# Sequence variants of an antibody Fv designed against a Klausavirus Cas4 family exonuclease

Target exonuclease sequence: MTTYPQPLRDLATLVVTAQHAWTTETELQASIAETLKAAGLDPTREVVLSGGLGRVDLMVGKVGVEVKIKGSWQQLTRQVMRYTHAPEIGALLVITTKAAHAQNVPVQANGKPILTVFLNGAF

Starting Fv: VH: QITLKESGPTLVKPTQTLTLTCTFSGFSLSTPKVYYSWIRQPPGKALEWLASIDSDDDKYNNPSLKSRLTVTKDTSKNQVVLTMTNMDPVDTATYYCARRRYYPKLGQLIEIWGQGTLVTVSS VL: DIQMTQSPSSLSTSVGDRVTITCRASQDIFIVVAWYQQKPGKAPKLLIYAASTLQSGVASRFSGSGSGTDFTFTISSLQPEDVATYFCQQRYSPVETFGQGTKLEIK

Computed backbone of the complex, before any changes:
Amino acid sequence: MTTYPQPLRDLATLVVTAQHAWTTETELQASIAETLKAAGLDPTREVVLSGGLGRVDLMVGKVGVEVKIKGSWQQLTRQVMRYTHAPEIGALLVITTKAAHAQNVPVQANGKPILTVFLNGAF
Amino acid sequence: QITLKESGPTLVKPTQTLTLTCTFSGFSLSTPKVYYSWIRQPPGKALEWLASIDSDDDKYNNPSLKSRLTVTKDTSKNQVVLTMTNMDPVDTATYYCARRRYYPKLGQLIEIWGQGTLVTVSS
Amino acid sequence: DIQMTQSPSSLSTSVGDRVTITCRASQDIFIVVAWYQQKPGKAPKLLIYAASTLQSGVASRFSGSGSGTDFTFTISSLQPEDVATYFCQQRYSPVETFGQGTKLEIK
């Protein structure tokens, strides 16, 4: 049974229960950041990870948040696997509009949980 | 006003292939951010999701029905089509199509179902 | 597949009573649960999504709660028009699954 840490679940709950008006991935990222800020959190956008491991869309504490509205699940999987090697990342929240991402992206990597939410399913 | 209507045969013999069509009015299948589903309900029993197709033509089939299912879109006819092979009396059910659309400018999800069509599988 | 176990299977109660229906998921599905109302001979109608968010136009006497594996649907004060079958659906997985339903009747 996959169990997600409460901070990860709380973050995901804030995101999926808010109304997000967007047409681009950047607009969705901004809407998520504003939702988290309004909830009293301190999200940081476009965070570069140590060791050349990439750039995550948002960070709240040790939770990285990645937003996807297109692209293959294989590319996303490689991206999130890479991110789990970064010491700054304790958990990942993936917000996607593609069911294939939710179906195929792993639920954990390198001992770090990955919660992928299919936004069209959550709404 | 958007409406969905299921159409196809109401009586099918065992081993035959069922083809059901969901026709949309007041809505174009070229619209982005839309998720189309087929769901069935045997008399007096639970609903069962069959297959879905999204506006990007990504397809998802219920694994319990394996390769029996094909779902497609015909944008020129404004139709979503379900094909189900090797019909059996246990497949007797009311078949529904449904549309789930996220409206980015409103930040809302809207779900609409067709009225359903009863398909009886018998000799 | 994620199983949704709904209880009770049927319920008979009086107008004005509080109605409670539960669903349990076979695994953690976060809050990605919908609740439907279905009247005889009609298509299902979505009432609640994301465990607790009312669909536009749905009466405020309907509510939902829960997270993880245990979810609750409530009608605060039963009305005659609420006679229907109610069921949950998980949407956490692209392979969506439904509870078996609860038939609600008035005594």
């Amino acid at each position: 049974m996959t169990t997600y840490p409460q901070p990860l679940r709380d973050l995901a709950t804030l995101v999926v229960t808010a109304q997000h008006a967007w047409t681009t991935e950047t607009e969705l990222q901004a809407s998520i950041a504003e939702t988290l800020k309004a909830a009293g959190l301190d999200p940081t956008r476009e965070v570069v990870l140590s060791g050349g491991l990439g750039r995550v869309d948002l960070m709240v504490g040790k939770v990285g948040v990645e937003v996807k509205i297109k692209g293959s699940w294989q590319q996303l999987t490689r991206q999130v696997m890479r991110y789990t090697h970064a010491p700054e990342i304790g958990a990942l929240l993936v917000i996607t509009t593609k069911a294939a991402h939710a179906q195929n992206v792993p639920v954990q990597a390198n001992g770090k949980p990955i919660l992928t939410v299919f936004l069209n399913g959550a709404f | 006003q958007i409406t969905l209507k299921e159409s196809g045969p109401t009586l099918v013999k065992p081993t035959q292939t069922l083809t059901l069509t969901c026709t949309f009015s007041g809505f174009s299948l070229s619209t982005p951010k839309v998720y189309y589903s087929w769901i069935r309900q045997p008399p007096g029993k639970a609903l069962e999701w069959l297959a879905s197709i999204d506006s990007d033509d990504d397809k998802y089939n219920n694994p319990s029905l394996k390769s029996r299912l094909t779902v497609t879109k015909d944008t020129s006819k404004n139709q979503v089509v379900l094909t189900m092979t090797n019909m059996d009396p246990v497949d007797t059910a009311t078949y529904y199509c449904a549309r789930r659309r996220y409206y980015p400018k409103l930040g809302q999800l809207i779900e609409i179902w067709g009225q359903g069509t009863l398909v009886t599988v018998s000799s | 597949d994620i199983q949704m176990t709904q209880s009770p299977s049927s319920l008979s109660t009086s107008v004005g009573d509080r109605v409670t229906i539960t669903c349990r998921a076979s695994q953690d599905i976060f809050i990605v649960v919908a609740w439907y109302q279905q009247k005889p001979g009609k298509a299902p109608k979505l009432l609640i999504y994301a465990a607790s968010t009312l669909q536009s136009g749905v009466a405020s006497r309907f509510s939902g709660s829960g997270s993880g594996t245990d979810f609750t649907f409530t009608i605060s004060s039963l009305q005659p028009e609420d006679v229907a079958t109610y069921f949950c659906q998980q949407r956490y997985s692209p392979v969506e699954t439904f509870g078996q339903g609860t038939k609600l009747e008035i005594k």

In the starting model, VL CDR-L1 lies along the target helix bearing R9, A12, T13 and V16, while CDR-L3 reaches L115, A99 and A102. VH CDR-H2 faces K98, and CDR-H3 meets W22 and the terminal F123. Binder residues are marked VH or VL, and unmarked residues belong to the target. Numbering is sequential along each chain.

All structures, and the effect of every mutation, are computational predictions rather than measurements. Each candidate is built on and compared with the current lead, initially the starting Fv.

## 1. VH Y102→W

Swapped into the current lead, VH Y102→W is predicted to impair binding. The CDR-H3 tyrosine rests against W22 and F123 and hydrogen-bonds to the H20 backbone. Tryptophan, bulkier and lacking the hydroxyl, keeps only the W22 contact, which probably explains the loss. Tyrosine stays.

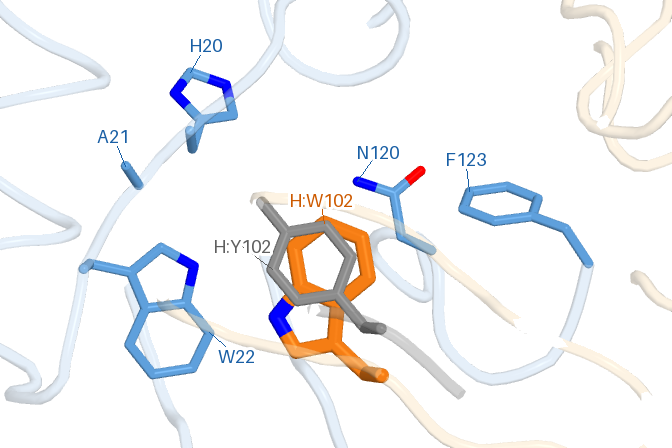
VH Y102→W beside H20, W22 and F123, with the old side chain gray, the new one orange and target residues blue. Each close-up shows one of several predicted models, with close polar atoms joined by dashes; the discussion ignores those that don't recur across predictions.

## 2. VL F30→S

VL F30→S is expected to leave the Fv far less able to bind. The CDR-L1 phenylalanine covers R9, A12, T13, V16 and V117, whereas the serine variant cannot be reliably placed on the target. A small polar residue probably leaves too much nonpolar surface uncovered. The mutation is dropped.

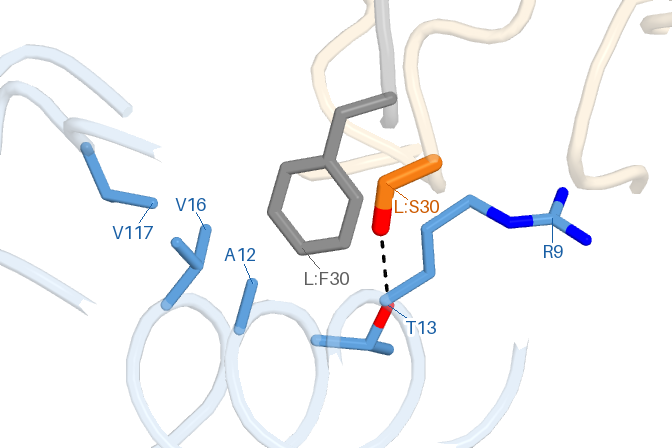
VL F30→S with target R9, A12, T13, V16 and V117.

## 3. VL I31→N

Judged against the current lead, VL I31→N has a firmer predicted hold on the target. This CDR-L1 position trades contact with T13 and V16 for T17, whose polar side chain may suit an amide. Elsewhere, VL P94 gains F118, VL F30 leaves V117, and VH D58 touches K98 without its former salt bridge, so the benefit may reflect a wider resettling. This candidate becomes the current lead.

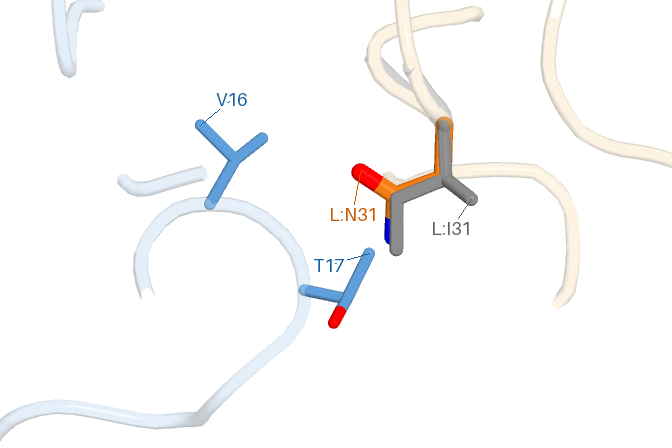
VL I31→N near target V16 and T17, with the old binder laid onto the new pose.

## 4. VH Y102→W

Carrying VH Y102→W, now alongside VL N31, the modelled complex appears less stable than the current lead. Tryptophan lies against G121, A122 and F123, giving up W22 and the H20 backbone bond, while VL Y49 loses F123. The VH D58 salt bridge to K98 returns but apparently does not compensate. Tyrosine is again retained.

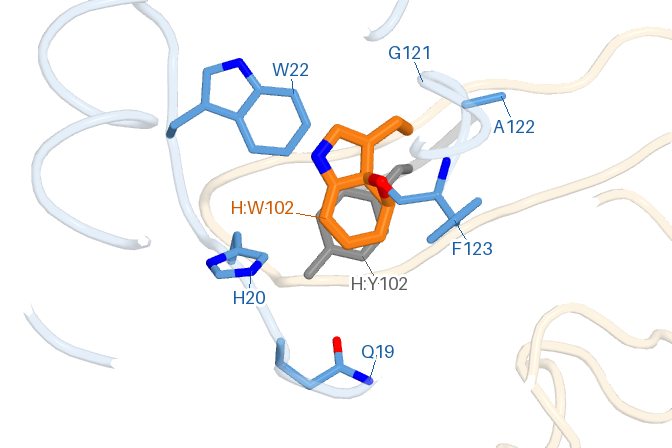
VH Y102→W among target H20, W22, G121, A122 and F123.

## 5. VH D58→E + VH R100→E

The predicted binding call for VH D58→E + VH R100→E is a large loss. In the current lead, VH D58 in CDR-H2 touches K98 and VH R100 in CDR-H3 touches G121. The variant has no dependable binding mode. Reversing a charge near the target's C-terminus could be responsible, but neither mutation is tested alone. Both are discarded.

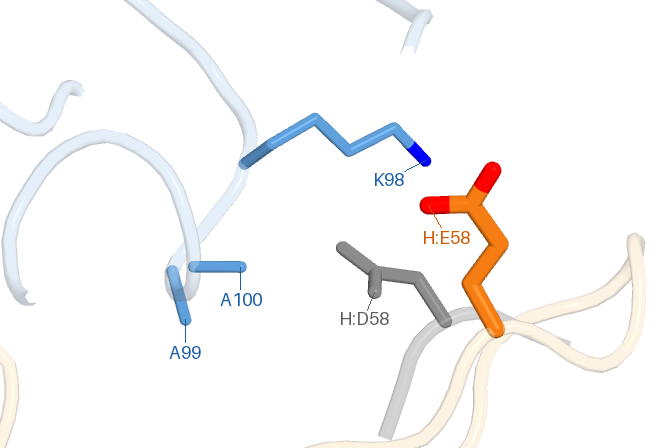
VH D58→E near target K98, A99 and A100, with the variant laid onto the earlier design's pose.

## 6. VH Y35→I + VL N31→Y

The VH Y35→I + VL N31→Y variant is predicted to bind far worse. Beforehand, VH Y35 in CDR-H1 grazes F118 and N120, and VL N31 meets T17. Afterwards, the Fv's placement is uncertain. Removing one aromatic ring or adding another beside the helix might each contribute. The current lead stands.

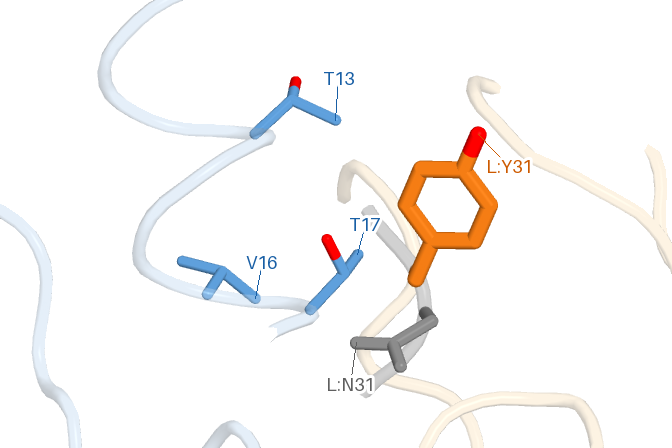
VL N31→Y beside target T13, V16 and T17.

## 7. VL P94→E

Introduced into the current lead, VL P94→E sharply impairs predicted binding. The CDR-L3 proline nestles against A99, A102 and F118, and no convincing complex emerges with glutamate. A charge probably suits this nonpolar patch poorly, and the loop may also need proline's rigidity. Proline is kept.

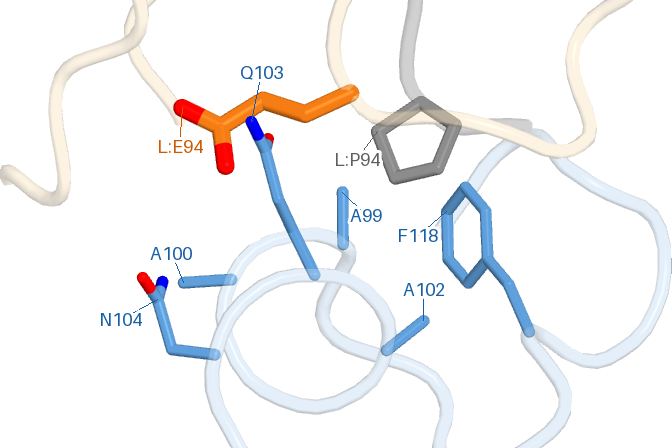
VL P94→E with target A99, A102, Q103 and F118.

## 8. VL N31→L + VL P94→M

VL N31→L + VL P94→M is expected to leave the Fv much less able to bind. The original residues touch T17 and the patch around A99, respectively, but their replacements' contacts cannot be assigned with confidence. Methionine is nonpolar, so the result hints that proline's shape matters, although the leucine may share responsibility. Neither is carried forward.

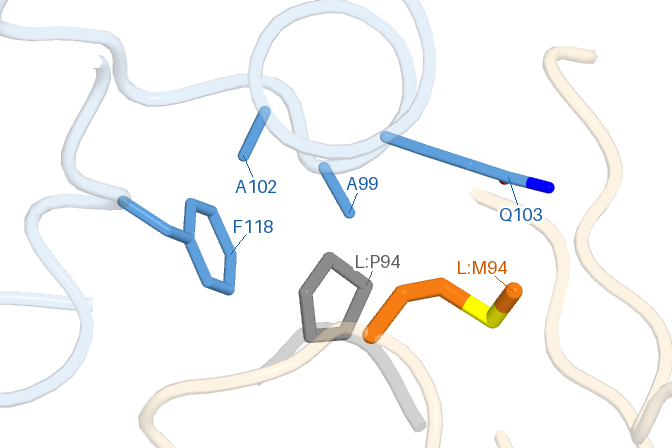
VL P94→M with target A99, A102, Q103 and F118.

## 9. VL F30→L

Relative to the current lead, VL F30→L gives a firmer computed hold. Leucine keeps R9 and A12 while releasing T13. VH R100 gains F123, although VL N31 leaves T17 and the salt bridges from VH D54 and VH D56 to K98 disappear. A smaller hydrophobic residue may let the Fv settle more comfortably while still covering A12. This candidate becomes the current lead.

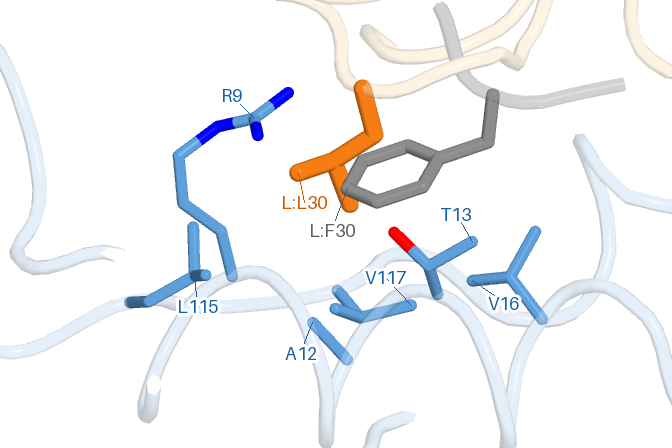
VL F30→L beside target R9, A12 and T13.

## 10. VH Y60→V + VL V32→L

With VH Y60→V + VL V32→L, the modelled complex appears more stable than the current lead. In CDR-H2, valine keeps the tyrosine's contact with A99 but not Q103. In CDR-L1, the longer leucine exchanges G121 for V16 and A122, bridging distant parts of the target sequence. That nonpolar bridge is a plausible benefit, though the two effects cannot be separated. Both mutations are carried forward.

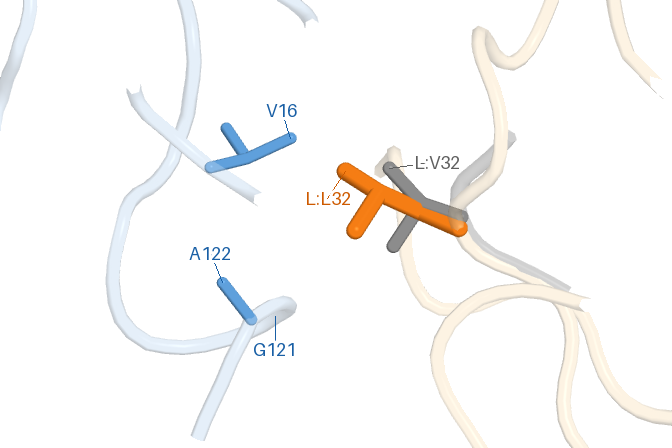
VL V32→L with target V16, G121 and A122.

## 11. VL N31→I + VL Y92→F

The binding prediction for VL N31→I + VL Y92→F is a gain. The restored isoleucine replaces a hydrogen bond to T17 with nonpolar contact to V16. In CDR-L3, phenylalanine rests on L115 just as tyrosine does. Since asparagine is favored in candidate 3, either the new neighboring leucines alter that preference or removing the hydroxyl outweighs a cost. Both mutations enter the current lead.

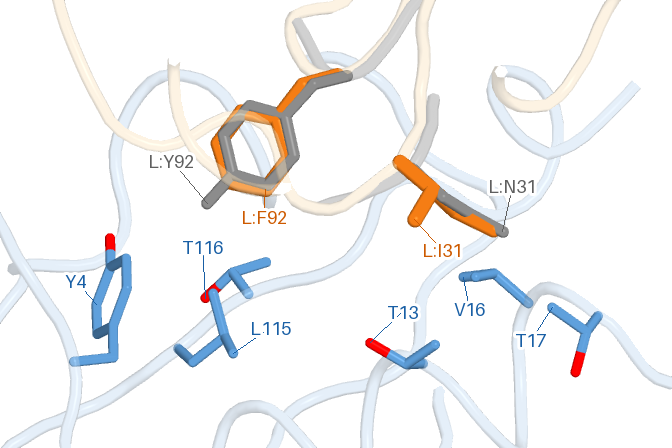
VL N31→I + VL Y92→F with target Y4, V16, T17 and L115.

## 12. VL L30→R

The VL L30→R variant is predicted to bind far worse. Leucine sits against R9 and A12, whereas arginine yields no trustworthy arrangement. Repulsion from R9 is a likely factor, and together with the serine result this suggests that the position needs a hydrophobic residue. Leucine remains.

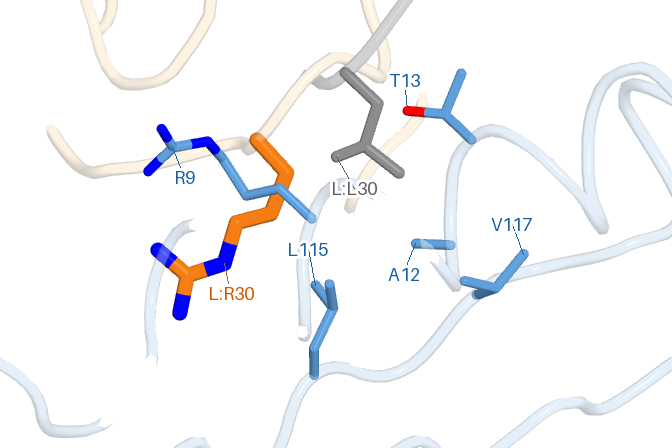
VL L30→R near target R9, A12 and T13.

## 13. VH D56→E

Placed in the current lead, VH D56→E leaves predicted binding essentially unaltered. Neither acid makes a persistent target contact from this CDR-H2 position, consistent with the extra methylene mattering little. The mutation is not adopted.

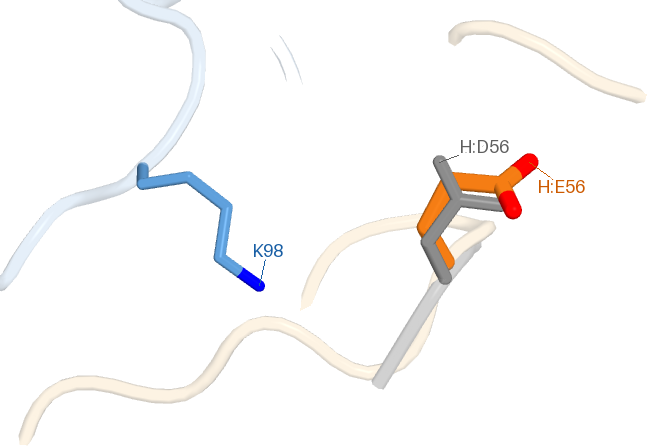
VH D56→E and target K98.

## 14. VH D58→E + VL L32→S

VH D58→E + VL L32→S is expected to leave the Fv far less able to bind. Glutamate keeps the aspartate's A99 backbone bond, adds one to A100, and forms a salt bridge with K98, as VH D54 and VH D56 now do. Serine, however, only brushes G121 and A122, where leucine spans V16 and A122. VH Y35 also loses N120, VH V60 loses A99, and VL S67 loses R9. The added polar contacts apparently cannot offset the lost packing, though neither mutation is isolated. The pair is dropped.

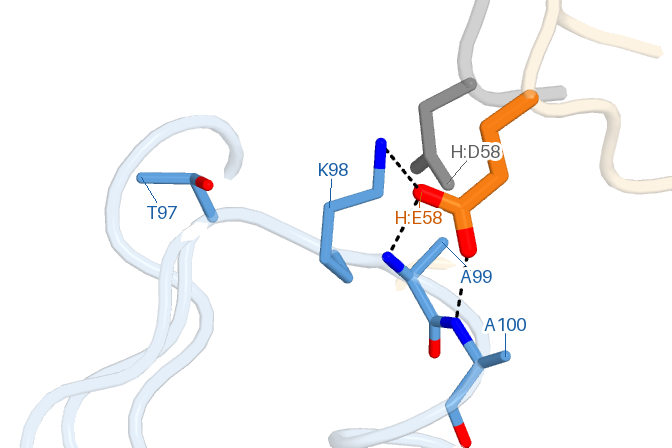
VH D58→E with target T97, K98, A99 and A100.

## 15. VH P104→V

Compared with the current lead, the predicted hold of VH P104→V is neither clearly firmer nor looser. The CDR-H3 proline has no lasting target contact, while valine hydrogen-bonds to Q19 through its backbone. VH Y102 shifts its packing from Q19 to W22 and T97 and bonds to N120, and VH L109 loses F123. These changes may roughly cancel. Proline stays.

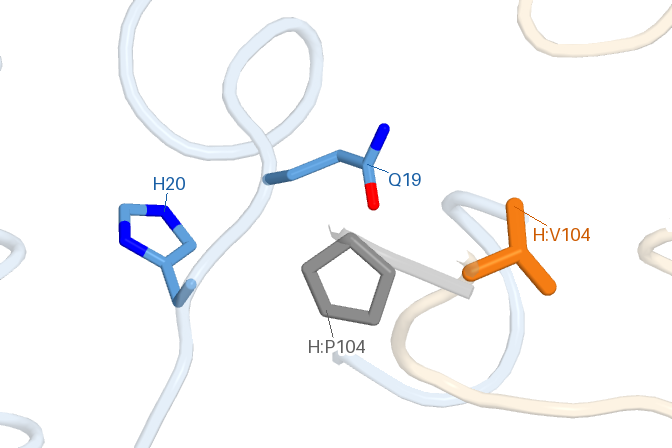
VH P104→V beside target Q19 and H20.

## 16. VL I31→Y + VL A50→S

Carrying VL I31→Y + VL A50→S, the modelled complex appears less stable than the current lead. Tyrosine extends the isoleucine's V16 contact to T13 and T17 and bonds to the T17 backbone. In CDR-L2, serine turns a glancing contact with A122 into a hydrogen bond to its backbone. However, VL L32 loses V16 and VL S67 loses its bond to R9, suggesting that the new residues displace useful neighbors. Neither is kept.

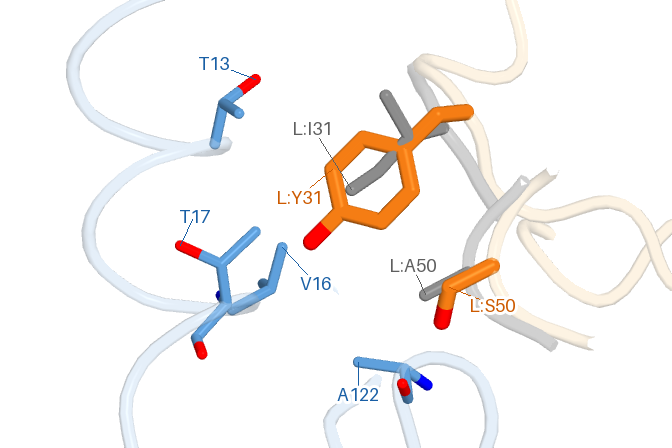
VL I31→Y + VL A50→S with target T13, V16, T17 and A122.

## Final design and target preferences

The best design overall is candidate 11, which differs from the start by VH Y60→V + VL F30→L + VL V32→L + VL Y92→F. Its interface is confidently modelled, and its predicted binding is far better than that of the starting Fv.

Final Fv: VH: QITLKESGPTLVKPTQTLTLTCTFSGFSLSTPKVYYSWIRQPPGKALEWLASIDSDDDKVNNPSLKSRLTVTKDTSKNQVVLTMTNMDPVDTATYYCARRRYYPKLGQLIEIWGQGTLVTVSS VL: DIQMTQSPSSLSTSVGDRVTITCRASQDILILVAWYQQKPGKAPKLLIYAASTLQSGVASRFSGSGSGTDFTFTISSLQPEDVATYFCQQRFSPVETFGQGTKLEIK

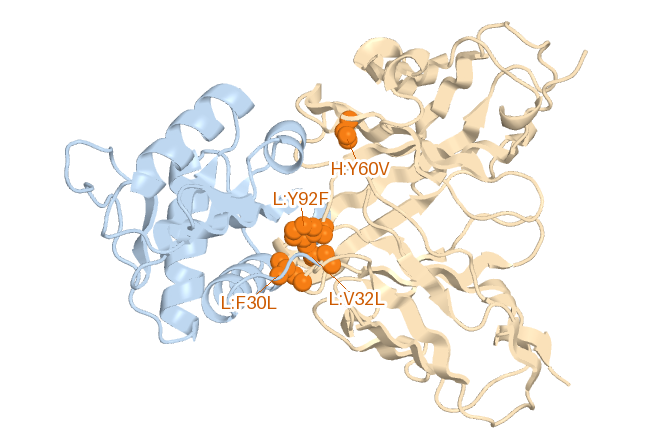
The whole final complex, with the target pale blue, the binder pale orange and side chains that differ from the start as orange spheres.

The predictions favor medium-sized hydrophobic residues along the target helix, with VL L30 against R9 and A12, and VL L32 spanning V16 and A122. Between them, VL I31 or VL N31 can serve, depending on context. CDR-L3 is best served by an aromatic ring on L115, here VL F92, and by the compact, rigid VL P94 against A99, A102 and F118.

At the target's C-terminus, VH Y102 is favored over tryptophan and surrounds F123 together with VH R100, VH L109, VL Y49 and VL R91. Polar contacts complete the site: VL D28 and VL S67 engage R9, and VH D58 bonds to the A99 backbone beside the small, nonpolar VH V60.

The predictions disfavor small polar or positively charged replacements for VL L30 and an acid in place of VL P94. Paired mutations also caution against shrinking VL L32, reversing the charge of VH R100, or replacing VL I31 with tyrosine. Overall, they favor well-fitted nonpolar packing over additional salt bridges to K98.